User: The target is 2-dehydro-3-deoxygluconokinase from Alphaproteobacteria.

Target sequence: MILNCGEALIDMVAGKTSDDQAAFVPHSGGAVMNTAVALGRLGVPSGFFAGLSSDFFGAQLKAHLEASHVSYDLCPISDAATTLAFVQLVNGQAKYTFFDENTALRGLSTNDIPTLPDDIDALFFGGISLAYGSCAEAYEAMLLSATDTHVTMIDPNIRPSFVRDEASFRARIERMVSASDIVKLSDEDLEWIAGAGDIATNARALLAKGPKLVLITQGSEGATAYHADYDVFVPTIPVDLSNSDTIGAGDTFNAGVLASLHEAGLMNKEAIANLSKQDAENAVSYGMKAASITVSRKGANPPWKHEL

Starting minibinder: SQEQLIAALIALLMEAANDPGMSEAEIRRRFREVYDKYGAAYKGMSDAEFDRQFQQFLRLLDPVRQYMAQ

Backbone model:
């Protein structure tokens, strides 16, 4: 089982009623929940670990996990509210307003960290859950305690609006990235972490800090896997741009990478450390294939395995 | 269905957020009506659990009002 550790939230998407009144459609979201959902749909044993609310939005999130075959048995349940993300257009650009203070997500602490079941092979971390507070401390502690025993993957998915103490946040990301086996970054995230410069140079500098595999995505161009002995570029699969939606594409990519490694029997510390160029290319290609379907349809709606 | 329940709860939330004259008692009455109509999966919910769900629903009014005021 792959345990996905990070946020679930509700995206409050603005719309209109038939009589032109303001309305919202509540979409289940969060980068880590989206990855967990995509993994479950790809037929991989998938778990989710976060603080979840007993409110009706929490009920929606649990139903979404169940429908996608994701276990949430390890999640602490509290009466605190679900994190909400509202989208507002300001000067034609999307502006997110988050209600994330004192939420079930943020209430997670190191006291909530479970003894991991024996069937957990890998842990995935990322998203806004890492930005601040006891929640971020708990996920960091989980990753650091598992570095010698489990395959670990991180996608920081940096959201600058959530950064409260940049020095503290950068230090956390550095510790977690250096302790992870697999690191996935967009080119923008790589620039945020490492500064401006050549992507290959910065990606290999990260490899030197501890990771065995560094995946850099470059939007519509593709992704490159960096390993000590090789690099390999995989271009994106063309998608009809008239109906495209990039929401959750990176999350689906992560799930596809993890699913490929799982199906190949490579989800162990030694196999990841010695990952072949062909297996890295297969993992990135499967991630791209899955992500192309997510991009081809509205919202964070990742493919089922039978749709590939 | 849960989708119908949630859609009706959000509709009530938006209506209450737009009408400062709607009393908490009226919001509670309509909240119960929504559950009576769409909440088959929640049949057998105790009065205490209903009150807890209602208080959680009420806490959403301030975030929604703050967002709409922007």
């Amino acid at each position: 089982m792959i345990l996905n550790c990070g946020e679930a939230l509700i995206d409050m998407v603005a719309g209109k009623t038939s009589d032109d009144q303001a309305a919202f459609v509540p979409h289940s979201g969060g980068a880590v929940m989206n990855t967990a959902v995509a993994l479950g749909r790809l037929g991989v044993p998938s778990g989710f670990f976060a603080g979840l609310s007993s409110d009706f939005f929490g009920a929606q999130l649990k139903a979404h996990l169940e429908a996608s075959h994701v276990s949430y048995d390890l999640c602490p349940i509290s009466d605190a509210a679900t994190t909400l993300a509202f989208v507002q257009l300001v000067n034609g650009q999307a502006k997110y307003t988050f209600f994330d203070e004192n939420t079930a997500l943020r209430g997670l602490s190191t006291n909530d960290i479970p003894t991991l079941p024996d069937d957990i092979d890998a842990l995935f971390f990322g998203g806004i859950s890492l930005a601040y507070g006891s929640c971020a401390e708990a996920y960091e502690a989980m990753l650091l305690s598992a570095t010698d025993t489990h395959v670990t993957m991180i996608d920081p998915n940096i959201r600058p609006s959530f950064v409260r103490d940049e020095a503290s946040f950068r230090a956390r990301i550095e510790r977690m990235v250096s302790a992870s086996d697999i690191v996935k970054l967009s080119d923008e995230d790589l620039e945020w972490i490492a500064g401006a410069g050549d992507i290959a140079t910065n990606a290999r500098a990260l490899l030197a800090k501890g990771p065995k595999l560094v995946l850099i995505t470059q939007g519509s161009e593709g992704a490159t896997a960096y390993h000590a002995d090789y690099d390999v570029f995989v271009p994106t699969i063309p998608v009809d741009l008239s109906n495209s939606d990039t929401i959750g594409a990176g999350d689906t990519f992560n799930a596809g990478v993890l699913a490929s490694l799982h199906e190949a029997g490579l989800m162990n510390k030694e196999a990841i450390a010695n990952l072949s160029k062909q297996d890295a290319e297969n993992a990135v290609s499967y991630g791209m294939k899955a992500a192309s379907i997510t991009v081809s349809r509205k919202g964070a709606n990742p493919p089922w395995k039978h749709e590939l | 269905s849960q989708e119908q329940l949630i859609a009706a709860l959000i509709a009530l939330l938006m209506e209450a957020a737009n009408d400062p004259g709607m009393s908490e008692a009226e919001i509670r009455r309509r909240f119960r009506e929504v559950y009576d109509k769409y909440g088959a999966a929640y049949k057998g919910m105790s009065d205490a659990e209903f009150d807890r769900q209602f208080q959680q629903f009420l806490r959403l009014l301030d975030p929604v009002r703050q967002y709409m005021a922007q």

Advisor: All structures and binding changes described here are predictions rather than measurements.

User: The first trial makes the binder substitutions Leu9Trp, Met14Leu, Pro63Ile and Tyr67Phe. What happens?

Advisor: Beforehand, Leu9 touches target Phe56, Met14 target Ala22 and Phe24, Pro63 target Phe99, and Tyr67 target Phe24, Phe86, Gln88, Thr97 and Phe99. Predicted binding is about the same, so the start remains the working design. The binder shifts: Trp9 adds target Phe57, while Phe67 loses target Phe24 and Phe99 but reaches Lys95. These changes may offset each other.

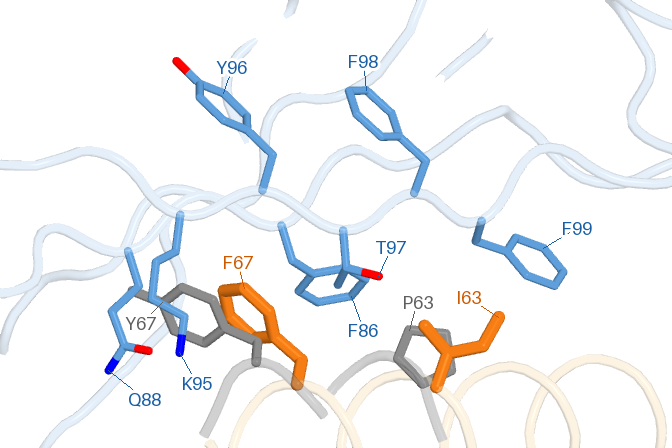
Tyr67Phe and Pro63Ile near target Phe86 and Phe99, with the old binder overlaid on the new pose, old side chains gray, new ones orange and target residues blue. The close-ups each come from a single predicted structure, whose polar contacts are dashed; a bond that most other predictions lack is treated as absent in the text.

User: What about Gln2Met, Arg59Glu and Tyr67Glu?

Advisor: Gln2 hydrogen-bonds to the backbone of target Ala59, Arg59 grazes target Asp79, and Tyr67 covers the target's aromatic patch of Phe24, Phe86 and Phe99. The result is a large predicted loss. The binder has no reliable placement, leaving its contacts unknown. Negative charges beside phenylalanines and an aspartate are plausible causes.

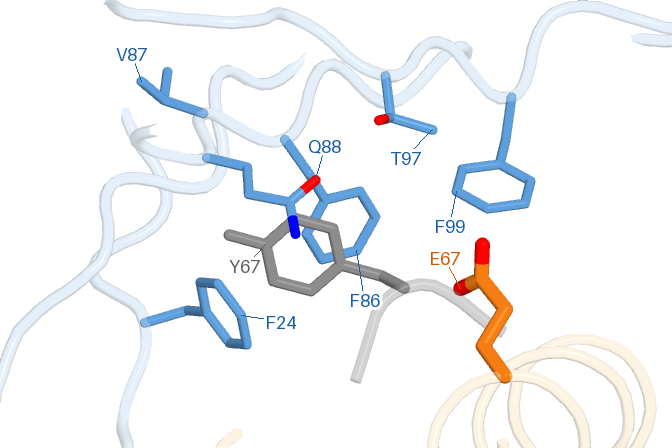
Tyr67Glu, overlaid on the earlier pose, near target Phe24, Phe86 and Phe99.

User: And Gln56Arg alone?

Advisor: Binder Gln56 hydrogen-bonds to target Ser54 and the Asp79 backbone, and rests against target Asp55. Replacing it is computed to be highly unfavorable. No dependable complex emerges. Despite the nearby acidic residues, arginine may be unable to reproduce glutamine's fit and hydrogen bonds.

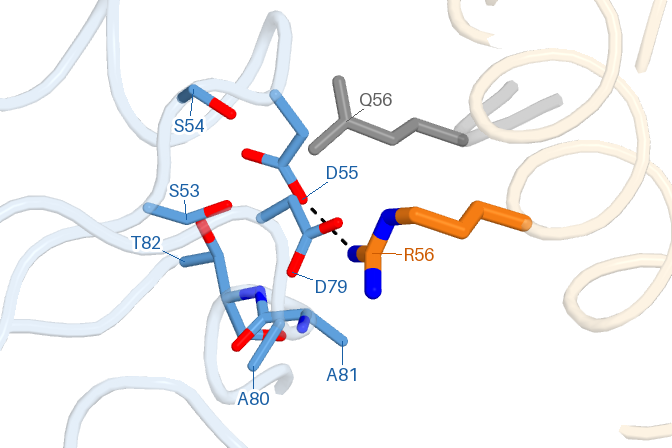
Gln56Arg near target Ser54, Asp55 and Asp79.

User: How does Ile6Val fare?

Advisor: Ile6 lies against target Phe56 and Gln60. Expected binding hardly changes, and isoleucine stays. Val6 keeps both contacts and adds target Pro26 and Phe57, but binder Gln2 and Gln70 lose their hydrogen bonds to the target. Either branched hydrophobic residue seems adequate.

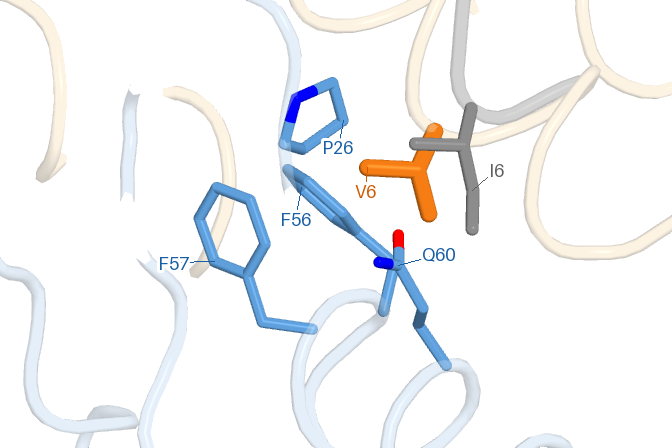
Ile6Val near target Pro26, Phe56, Phe57 and Gln60.

User: What does Leu60Asn do?

Advisor: Binder Leu60 sits on target Phe56 and Phe57. The substitution brings a large predicted gain and enters the working design. Asn60 keeps both contacts and hydrogen-bonds to target Asp55, while the first helix adjusts, bringing binder Ile10 and Leu13 against target Phe56. The new bond, the repacking or both may be responsible.

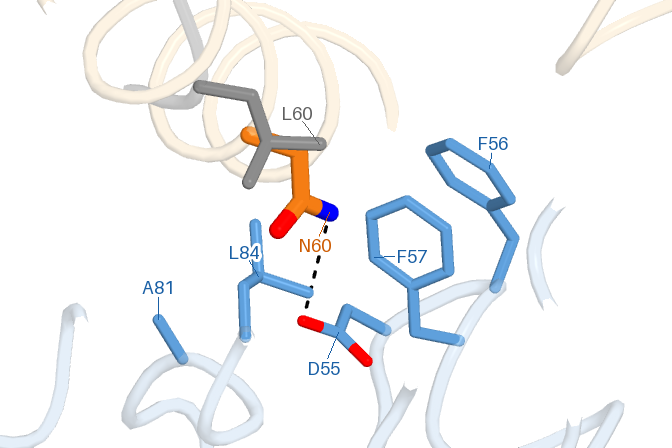
Leu60Asn near target Asp55, Phe56 and Phe57.

User: And Glu33Ala?

Advisor: Glu33, in the binder's second helix, makes no lasting target contact. The change is computed to be neutral and is not kept. Ala33 makes none either, which probably explains the indifference.

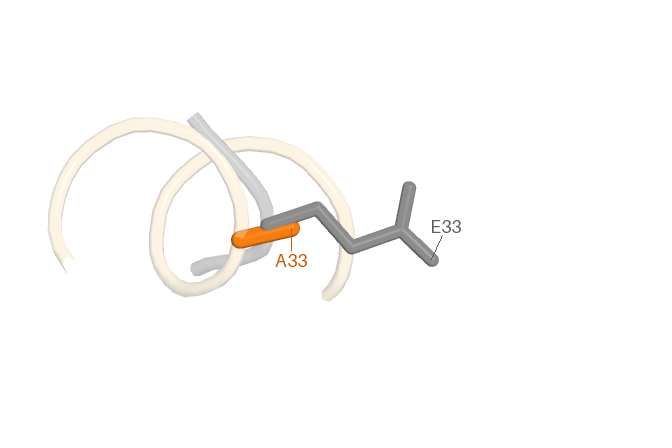
Glu33Ala, with no target residue close enough to draw.

User: What follows from Ile10Val, Arg30Lys and Asn60Leu?

Advisor: Ile10 touches target Pro26 and Phe56, Arg30 has no stable target partner, and Asn60 bonds to target Asp55 beside Phe56 and Phe57. This variant is expected to be a stronger binder and becomes the working design. Val10 touches target Pro26 and Phe57, Lys30 stays uninvolved, and the restored Leu60 meets target Asp55, Phe56, Phe57 and Ala81. The hydrogen bond is thus dispensable here. Perhaps the smaller valine lets leucine settle differently, though no substitution is isolated.

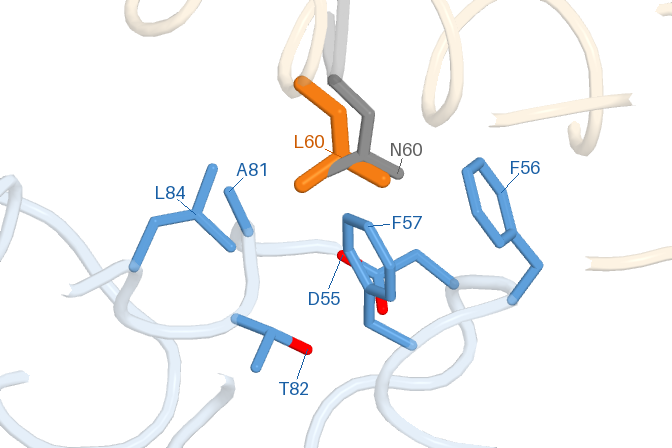
Asn60Leu near target Asp55, Phe56, Phe57 and Ala81.

User: What about Phe31Ile, Ala40Gly, Phe50Leu and Gln53Lys?

Advisor: Of these binder residues, only Gln53 reaches the target, brushing its Ser54. The set is expected to help, and all four are carried forward. Lys53 is just as marginal, and the others still lack steady contacts. Elsewhere, binder Met14 gains target Ala23, and binder Asn18 bonds to the backbone of target Ala22. Contacts at the substituted positions do not explain the result.

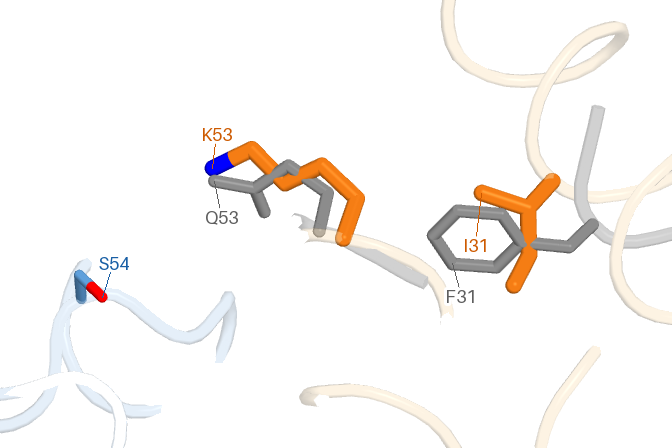
Gln53Lys and Phe31Ile, with target Ser54.

User: How do Leu9Arg, Asn18Gln and Tyr67Gln compare?

Advisor: Leu9 leans on target Phe56, and Asn18 touches target Gln21 and bonds to the Ala22 backbone. Tyr67 covers the aromatic patch and bonds to target Gln88. A much weaker binder is expected, and the variant cannot be placed with confidence. Setting a charge against phenylalanine and removing the tyrosine ring could both undermine hydrophobic packing.

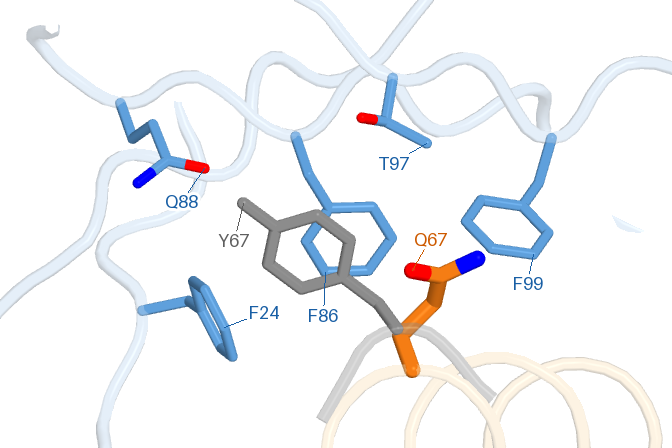
Tyr67Gln, overlaid on the earlier pose, near target Phe24, Phe86 and Gln88.

User: And Ile6Asn, Gln56Pro, Pro63Ile and Tyr67Asp?

Advisor: Ile6 contacts target Ala59 and Gln60, Gln56 target Ser54 and Asp55, Pro63 target Leu84 and Phe99, and Tyr67 the aromatic patch. Together the substitutions are expected to hurt badly. The binding arrangement becomes uncertain. Proline at 56 may disturb the third helix, and aspartate is probably a poor partner for the patch.

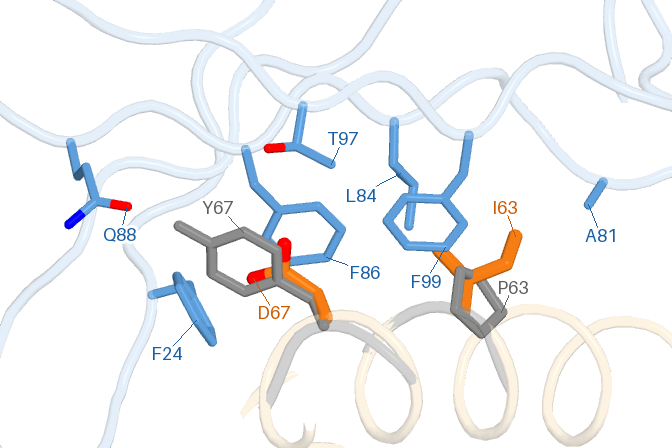
Tyr67Asp and Pro63Ile, overlaid on the earlier pose, near target Leu84, Phe86 and Phe99.

User: What comes of Gln2Phe, Asn18Glu, Gln56Asp and Arg59Ile?

Advisor: Gln2 skims target Ala59 and Ala63, while Asn18, Gln56 and Arg59 hydrogen-bond to target Ala22, Ser54 and Asp79, respectively. The predicted loss is large. Phe2 settles against target Ala59, Gln60 and Ala63, and Ile59 against target Ala81, but those hydrogen bonds disappear. The extra packing apparently cannot replace them.

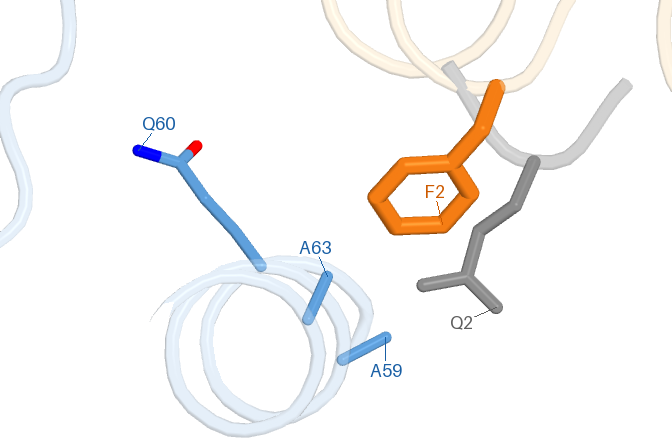
Gln2Phe near target Ala59, Gln60 and Ala63.

User: What about Asn18Ser, Gln56Tyr and Arg59His?

Advisor: The original residues supply those same bonds to target Ala22, Ser54 and Asp79. This trial is computed to be strongly unfavorable, with no trustworthy bound structure. The replacements can all form hydrogen bonds, which suggests that reach and shape matter as well as polarity.

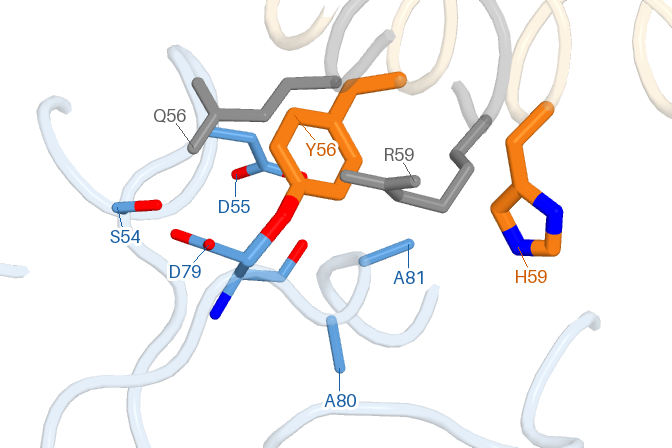
Gln56Tyr and Arg59His near target Ser54, Asp55 and Asp79.

User: And Gln2Ile, Arg52Thr, Tyr67Thr and Met68Tyr?

Advisor: Gln2 lightly touches target Ala59 and Ala63, as Arg52 does target Ser54 and Asp79. Tyr67 spans the aromatic patch, and Met68 meets target Phe24. A weaker binder is expected. Ile2 and Thr52 stay peripheral, while Thr67 keeps target Phe24 and Phe86 but loses Gln88, Thr97 and Phe99. Tyr68 adds target Ala22 and a bond to the Ala23 backbone, probably too little to compensate.

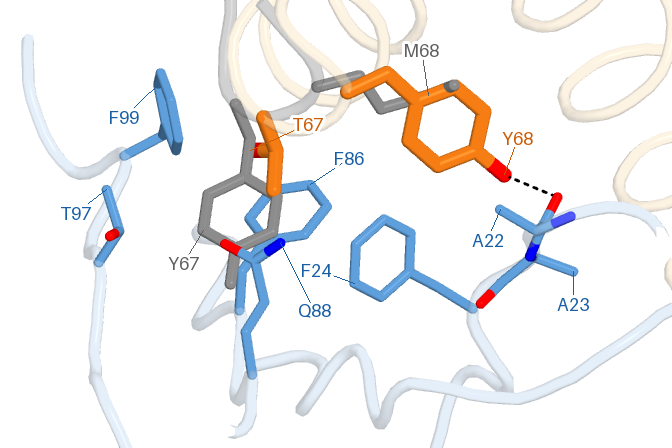
Tyr67Thr and Met68Tyr near target Ala23, Phe24, Phe86 and Phe99.

User: How do Leu9Val, Leu13Phe, Asn18Ile and Arg52Lys fare?

Advisor: Leu9 touches target Phe56, Leu13 target Phe57, and Asn18 target Gln21 and Ala22, while Arg52 grazes target Ser54 and Asp79. The outcome is a predicted loss. Val9 keeps its contact, Phe13 adds target Phe56, and Lys52 forms a salt bridge with target Asp79. However, Ile18 loses the backbone bond and binder Val10 leaves target Phe57, which may outweigh the additions.

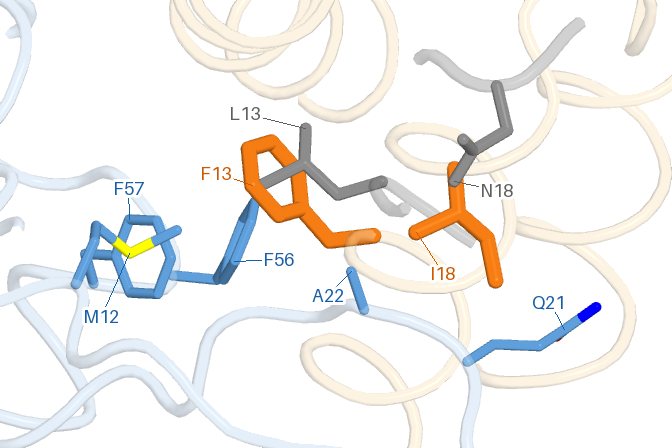
Leu13Phe and Asn18Ile near target Gln21, Ala22, Phe56 and Phe57.

User: What about Val10Phe, Gly40Ala, Leu60Gln and Gln66Arg?

Advisor: Val10 and Leu60 share target Phe56 and Phe57, Gly40 has no steady contact, and Gln66 touches target Phe99. Predicted binding is essentially level, so the working design stands. Phe10 adds target Met12 and Phe24, while binder Gln60 bonds to target Asp55 but loses Ala81. Contacts at binder positions 40 and 66 are unchanged. Extra contacts, it seems, need not improve predicted binding.

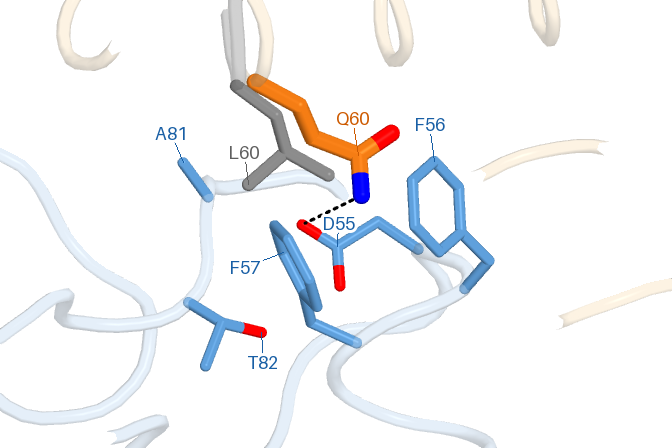
Leu60Gln near target Asp55, Phe56 and Phe57.

User: Which design is best overall?

Advisor: The working design from the eighth trial, expected to be a much stronger binder than the start. It carries Ile10Val, Arg30Lys, Phe31Ile, Ala40Gly, Phe50Leu and Gln53Lys, with position 60 back at leucine.

Final sequence: SQEQLIAALVALLMEAANDPGMSEAEIRRKIREVYDKYGGAYKGMSDAELDRKFQQFLRLLDPVRQYMAQ

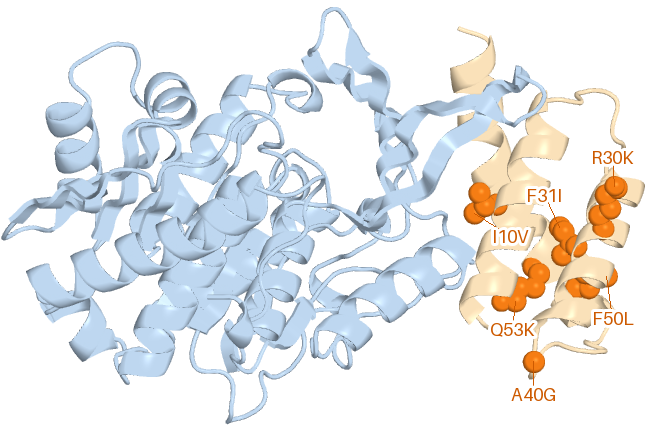
The whole final complex, with the target pale blue, the binder pale orange and side chains that differ from the start as orange spheres.

User: What does this target want from a binder?

Advisor: The predictions favor hydrophobic cover over two patches. Binder Leu9, Val10, Leu13, Phe57 and Leu60 gather around target Phe56 and Phe57. Binder Met14, Pro63, Val64, Tyr67 and Met68 cover target Phe24, Phe86 and Phe99. An aromatic ring seems preferable at 67: every variant lacking one has a predicted loss, although each includes other substitutions. Binder position 60 accepts leucine or an amide, and position 6 isoleucine or valine.

Around that packing, the predictions favor keeping the hydrogen bonds from binder Gln56 to target Ser54, and from binder Asn18 and Arg59 to the target backbone at Ala22 and Asp79. The case is clearest for Gln56, the only one of these replaced alone. They disfavor charged residues at binder positions 9 and 67, and trading those hydrogen bonds for peripheral contacts.